The target is a cystatin domain-containing protein from Dreissena polymorpha.

Target sequence: MAAISCKILALTALVTMVQASSLSSFTLGGKEPMDSNDLEVDEIANFAANDIGSEYSVESVLKAQKQLVNGINYFLTIRISKSESIQARTCDVLVFNPPGTESYSLTSFSCY

Starting minibinder: MEELEMEILEQAEEILRVNEEFERAKEQVQRAREEAKKNNSKEQRRRVRQAEHEAARLAIQFMEAMKTLPLLEIQLMMMMMNQ

Predicted starting complex, target first:
């Protein structure tokens, strides 16, 4: 083992410690609840409802989470209803915001 | 051997540089989130989103860089075993 190999081992140990420290303070891929006062929640919910069907409007948002990936995933549970209807549907929706954009896309939805 | 050792050092240096950028990006997310609590507006939420995108990009870059280093170290160890 040359002196360079010892330096490599020492640097590798430092990098490993840096990795543990840096990643422990940042959640990538984990779902976290969104603030109830977040205006973005209403914006995303309205986008999703309109994308499911233009006749739908959001009655309420029951749950909202975000997930930082390569972009931002939003998981919402929303109640939506048609104009002039008293019957509402509950839908789980997944909305995606691609990196570097202000656009949304409805990745999937499931109404029950 | 010497080329591989240089590659390992260069990779380790890259990881440390990306980590510095990642740490700064995490601080920006924290500051943006705190500012948005004080001023709950669409503009402040946009700034939070932008900071979150940058931090996530750097986290991905950091993790990708970390995957390469052990592979190079295994190669070096295998070369030493053949001498």
């Amino acid at each position: 083992m040359a002196a360079i190999s010892c330096k490599i081992l020492a640097l590798t140990a430092l990098v490993t410690m840096v990795q543990a420290s840096s990643l422990s303070s940042f959640t990538l891929g984990g779902k976290e609840p969104m603030d109830s006062n977040d205006l973005e929640v209403d914006e995303i919910a309205n986008f999703a409802a309109n994308d499911i069907g233009s006749e739908y409007s959001v009655e309420s948002v029951l749950k909202a989470q975000k997930q930082l990936v390569n972009g931002i995933n939003y998981f919402l549970t929303i109640r939506i209803s048609k104009s002039e209807s008293i019957q509402a549907r509950t839908c789980d929706v997944l909305v995606f915001n691609p990196p570097g954009t202000e656009s949304y896309s409805l990745t999937s939805f499931s109404c029950y | 051997m010497e080329e591989l050792e240089m590659e390992i050092l260069e990779q380790a240096e890259e990881i440390l540089r990306v980590n510095e950028e990642f740490e700064r990006a995490k601080e920006q997310v924290q500051r943006a989130r705190e500012e948005a609590k004080k001023n709950n507006s669409k503009e402040q939420r946009r700034r939070v989103r932008q900071a979150e995108h940058e931090a996530a990009r750097l986290a991905i870059q950091f993790m990708e860089a970390m995957k390469t280093l052990p592979l190079l170290e295994i190669q070096l160890m295998m070369m030493m075993m053949n001498q």

All structures and outcomes here are a model's predictions, plausible but never measured.

Problem: The first trial puts threonine in place of the binder's Ile15, valine in place of Ile60, histidine in place of Phe62 and methionine in place of Leu69. Is predicted binding tighter, looser or the same?

Solution: Looser, so the start remains the running best. On the binder's second helix, His62 hydrogen-bonds to target Gln19 but gives up target Val18, Val60 loses target Asn70, and Met69 shifts from target Val15 to Thr12. Thr15, on the first helix, adds target Gln19. Weaker hydrophobic packing may be responsible.

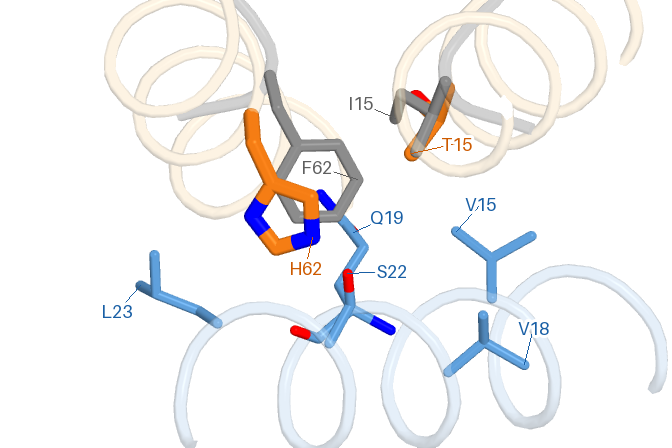
Histidine at 62 and threonine at 15 near target Val15, Gln19 and Leu23, with old side chains gray, new ones orange and target residues blue. In every panel, a dashed line is a polar contact in that particular model; the text goes by what most predictions agree on, which may be fewer bonds.

Problem: Would you expect phenylalanine in place of both Arg49 and Ala59, on the second helix, to loosen the binder's modelled hold?

Solution: Yes, greatly, and no reliable pose emerges. Arg49 had a salt bridge to target Glu40, which phenylalanine cannot make, and Ala59 lay against target Phe26, where a ring may not fit. Either edit could be responsible.

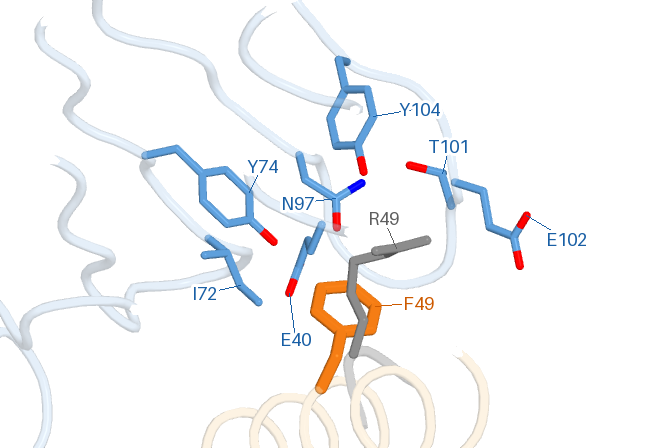
Phenylalanine at 49 with target Glu40, Ile72 and Tyr104.

Problem: Is predicted binding preserved, improved or reduced with lysine in place of the binder's Arg49 and alanine in place of Glu73?

Solution: Improved, making this the running best. Lys49 keeps the bridge to target Glu40 and adds hydrogen bonds to target Asn97 and Tyr104. Further along the helix, Ala73 rests against target Thr12, to which glutamate hydrogen-bonded. The new polar bonds may help, though neither edit is tested alone.

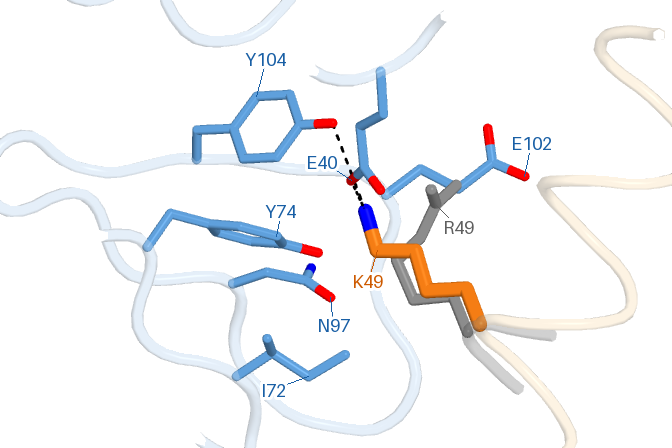
Lysine at 49 with target Glu40, Asn97 and Tyr104.

Problem: Going by the prediction, should isoleucine in place of the binder's Ala56 be avoided?

Solution: Not necessarily; it is neutral and is not kept. This second-helix alanine only grazes the target. Isoleucine reaches target Leu68, but binder Glu52 loses that contact and Lys49 loses others, so gains and losses may cancel.

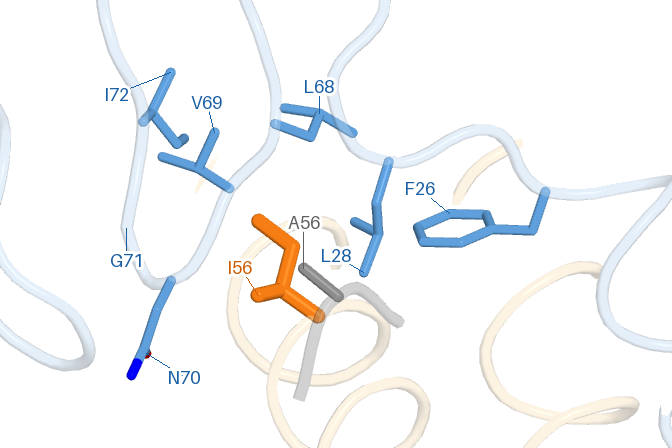
Isoleucine at 56 with target Phe26, Leu68 and Val69.

Problem: What is the computed verdict on leucine in place of the binder's Ile60: tighter, looser or the same?

Solution: About the same, so Ile60 stays. Leucine still meets the target's loop residue Asn70 and adds its Leu28. The site seems to accept either branching of a medium-sized aliphatic chain.

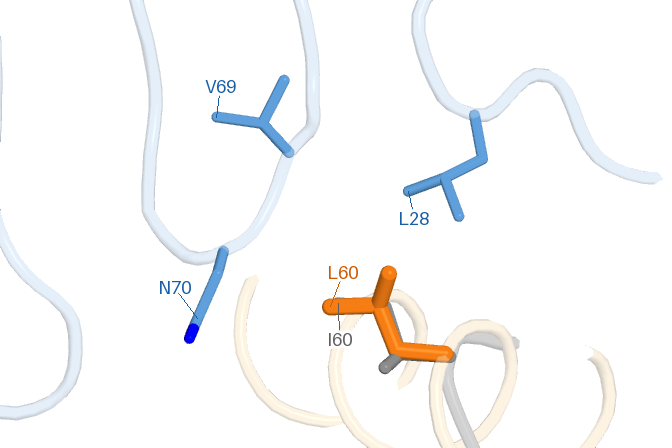
Leucine at 60 with target Leu28 and Asn70.

Problem: Would glutamate in place of the binder's Arg46, with aspartate in place of Glu52, loosen the predicted hold?

Solution: No, it is essentially unchanged, and neither edit is kept. On the second helix, Asp52 preserves the salt bridge to target Lys66 and the packing against target Leu68. Glu46 brings a like charge near target Glu102, but arginine hardly reached that residue, so perhaps little is at stake.

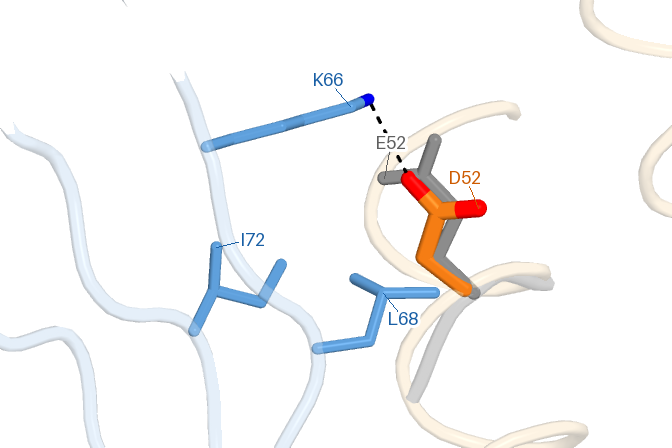
Aspartate at 52 with target Lys66 and Leu68.

Problem: Does asparagine in place of the binder's Lys49 preserve, improve or reduce modelled binding?

Solution: It preserves it, and the running best stands. Asparagine hydrogen-bonds to target Asn97 but gives up the target's Glu40, Ile72 and Tyr104. Positive charge here is apparently dispensable.

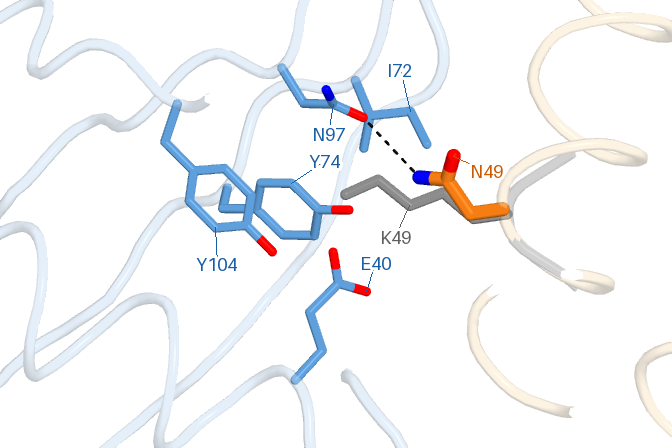
Asparagine at 49 with target Glu40, Asn97 and Tyr104.

Problem: Should tryptophan in place of the binder's Phe62, with phenylalanine in place of Leu76, be avoided?

Solution: Yes, predicted binding drops. Trp62 lies against the target's Gln19, Ser22 and Leu23 but loses a backbone hydrogen bond to Gln19. Late in the second helix, Leu76 nestled against target Ser5, Ile8 and Leu9, whereas phenylalanine finds no lasting contact. Either ring may be too bulky.

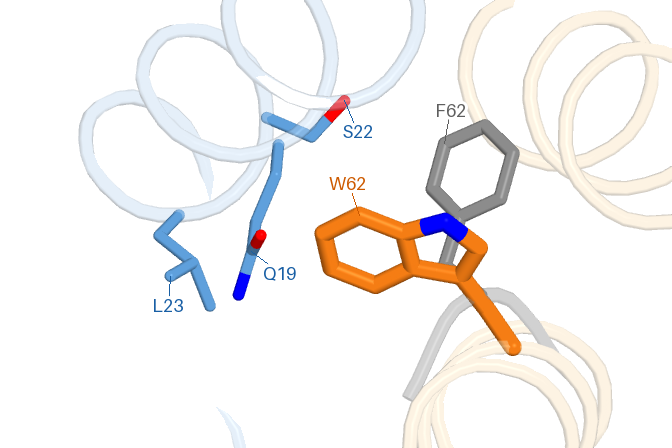
Tryptophan at 62 with target Gln19, Ser22 and Leu23.

Problem: Take tyrosine in place of the binder's Leu9, phenylalanine in place of Asn40, threonine in place of Met66 and methionine in place of Ala73. Is computed binding tighter, looser or the same?

Solution: Looser, and all are dropped. In the binder's loop, Phe40 cannot make asparagine's hydrogen bond to the backbone of target Asn37, a plausible cost. Tyr9 moves from target Ile8 to Leu11, Met73 moves from target Thr12 to Ile8, and Thr66 keeps target Gln19.

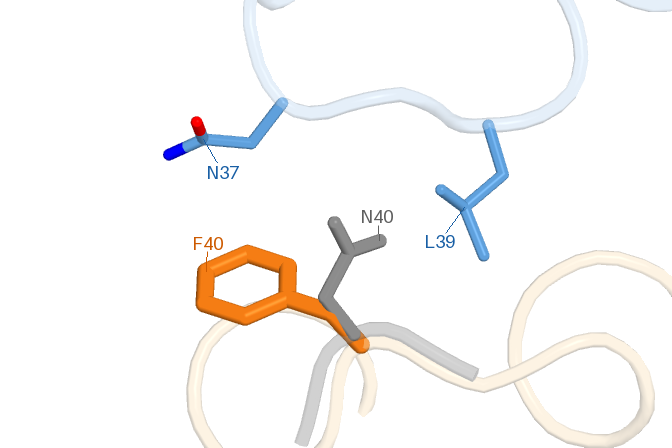
Phenylalanine at 40 with target Asn37 and Leu39.

Problem: Would you expect a looser hold with isoleucine in place of the binder's Phe22, asparagine in place of Arg45, leucine in place of Lys49 and phenylalanine in place of Glu52?

Solution: Yes, the prediction is far looser, with no dependable pose. The edits remove the side chains that bridged to target Asp38, Glu40 and Lys66, along with the first-helix ring that lay against target Leu23 and Phe26. The blame cannot be divided among them.

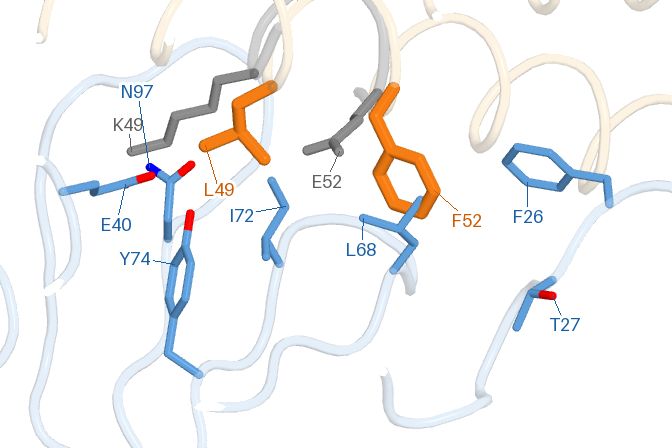
Leucine at 49 and phenylalanine at 52, laid onto the earlier design's pose, with target Glu40, Leu68 and Ile72.

Problem: Is predicted binding preserved, improved or reduced with phenylalanine in place of the binder's Leu9?

Solution: Preserved, and Leu9 stays. This first-helix position trades target Ile8 for target Leu11, one hydrophobic partner for another. Tolerance of a ring hints that Tyr9 was not the main trouble earlier.

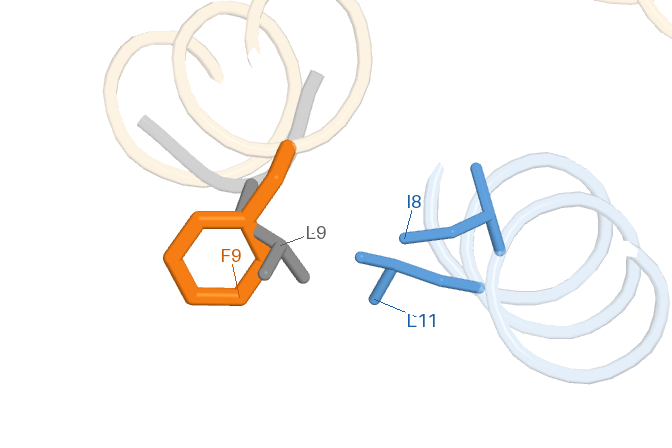
Phenylalanine at 9 with target Ile8 and Leu11.

Problem: Should leucine in place of the binder's Phe62 be avoided?

Solution: No, it boosts predicted binding and joins the running best. Leucine keeps the backbone hydrogen bond to target Gln19 and the packing against target Leu23, which neighboring binder Met63 now reaches too. A smaller hydrophobic side chain probably lets the helices settle together.

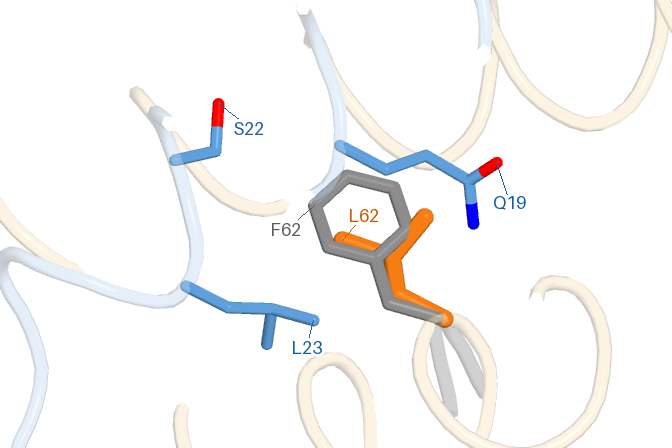
Leucine at 62 with target Gln19, Ser22 and Leu23.

Problem: What is the modelled verdict on isoleucine in place of the binder's Arg45 and glutamine in place of Met66?

Solution: Tighter, and both are carried forward. Early in the second helix, Ile45 exchanges a salt bridge with target Asp35 for packing against target Leu39 and Glu40. Binder Asn40 gains a hydrogen bond to that leucine's backbone, and binder Lys49 switches its bridge to target Glu43. Gln66 meets target Gln19 as methionine did, so the gain may come from around position 45.

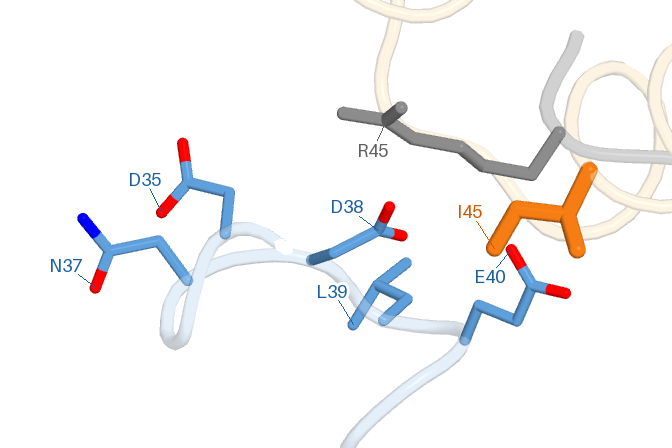
Isoleucine at 45 with target Asp35, Leu39 and Glu40.

Problem: Would tyrosine in place of the binder's Ile60 loosen the computed hold?

Solution: Yes, and it is dropped. Tyrosine keeps target Asn70 and adds target Leu28 and Val69, so the contacts do not explain the loss. Touching more of the target need not mean fitting better.

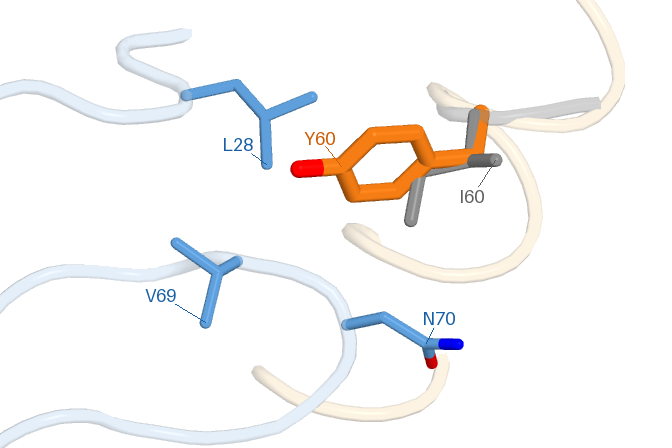
Tyrosine at 60 with target Leu28, Val69 and Asn70.

Problem: Does valine in place of the binder's Ile15 preserve, improve or reduce predicted binding?

Solution: It preserves it, and Ile15 stays. Both side chains lie against Val15 and Gln19 on the target's helix, so isoleucine's extra carbon seems to add little.

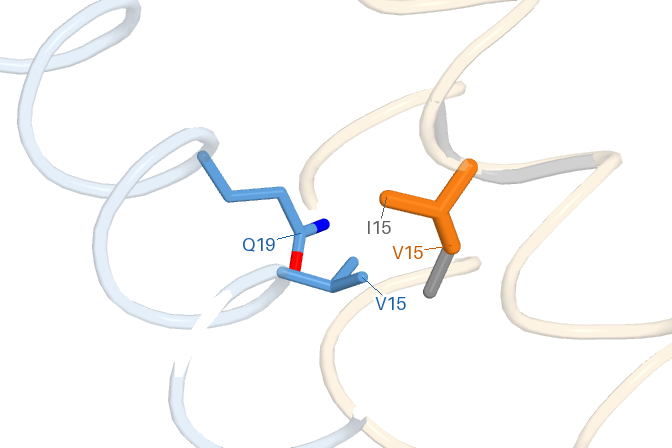
Valine at 15 with target Val15 and Gln19.

Problem: Should we avoid isoleucine in place of the binder's Ala12, glycine in place of Asn19, and glutamine in place of both Asn40 and Lys49?

Solution: No, together they boost predicted binding and become the running best. Gln49 hydrogen-bonds to target Tyr74 and Tyr104, while binder Arg46 takes over the bridge to target Glu43. Gln40 keeps the backbone bond to target Leu39 but not Asn37. On the first helix, Ile12 still meets target Leu11, and Gly19 loses a hydrogen bond to target Ser22. The rearranged polar network may help, but no edit is isolated.

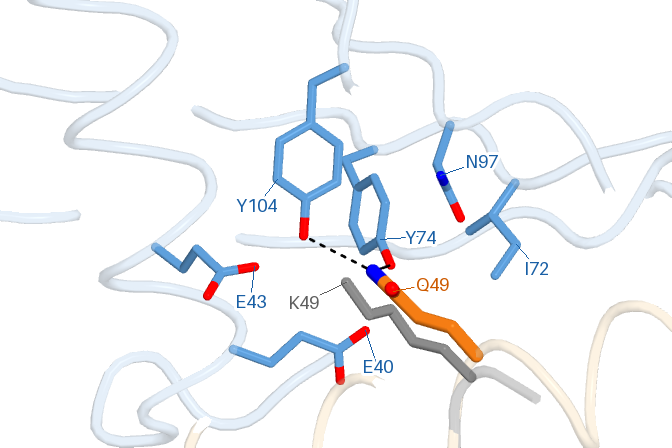
Glutamine at 49 with target Glu43, Tyr74 and Tyr104.

Problem: With methionine in place of the binder's Ala55 and phenylalanine in place of Leu62, is modelled binding tighter, looser or the same?

Solution: Looser, so neither is kept. Met55 still meets target Phe26 and Phe62 adds target Ser22, but binder Lys26 loses its packing on the former and a hydrogen bond to the latter. Crowding is plausible, and agrees with the earlier preference for leucine at 62.

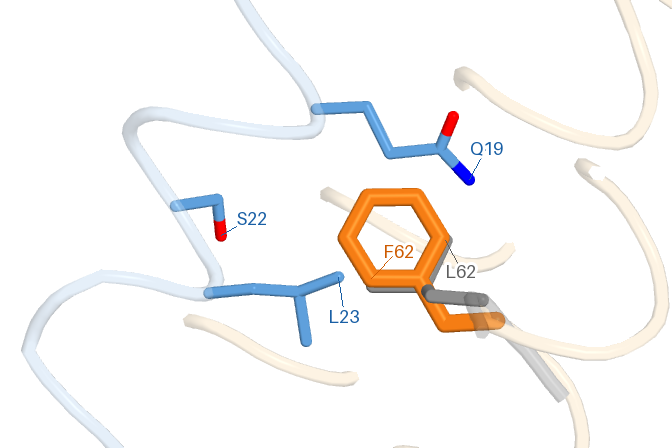
Phenylalanine at 62 with target Gln19, Ser22 and Leu23.

Problem: On this running best, would valine in place of the binder's Ile15 loosen the predicted hold?

Solution: No, it is about the same, and Ile15 stays. Valine keeps target Val15 and adds target Gln19, apparently to little effect.

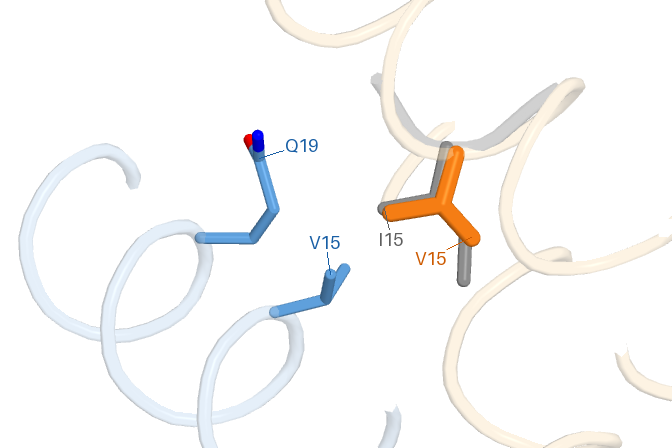
Valine at 15 beside target Val15 and Gln19.

The best design overall is predicted to bind far better than the start, with a confidently modelled interface. It carries Ile12, Gly19, Gln40, Ile45, Gln49, Leu62, Gln66 and Ala73.

Final sequence: MEELEMEILEQIEEILRVGEEFERAKEQVQRAREEAKKNQSKEQIRRVQQAEHEAARLAIQLMEAQKTLPLLAIQLMMMMMNQ

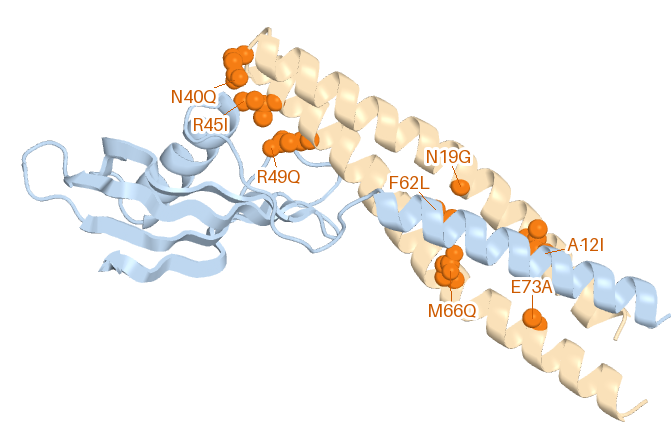
The whole final complex, target pale blue and binder pale orange, with side chains that differ from the start as orange spheres.

Along the target's N-terminal helix, the predictions favor hydrophobic side chains, mostly aliphatic, at binder positions 9, 12, 15, 62 and 76, with leucine over phenylalanine at 62. Target Phe26 is flanked by binder Phe22, Lys26 and the small Ala55 and Ala59. Binder position 60 suits isoleucine or leucine, and isoleucine at 45 fits against target Leu39.

By the target's strands, the predictions favor a hydrogen-bonding side chain at binder position 49, charged or not, and retain an acid at 52 for target Lys66, His53 for target Asn97 and Arg46 for target Glu43. They disfavor tyrosine at 60 and, from combined edits only, hydrophobic side chains at 40 and 49 and added bulk at 55, 59 and 76.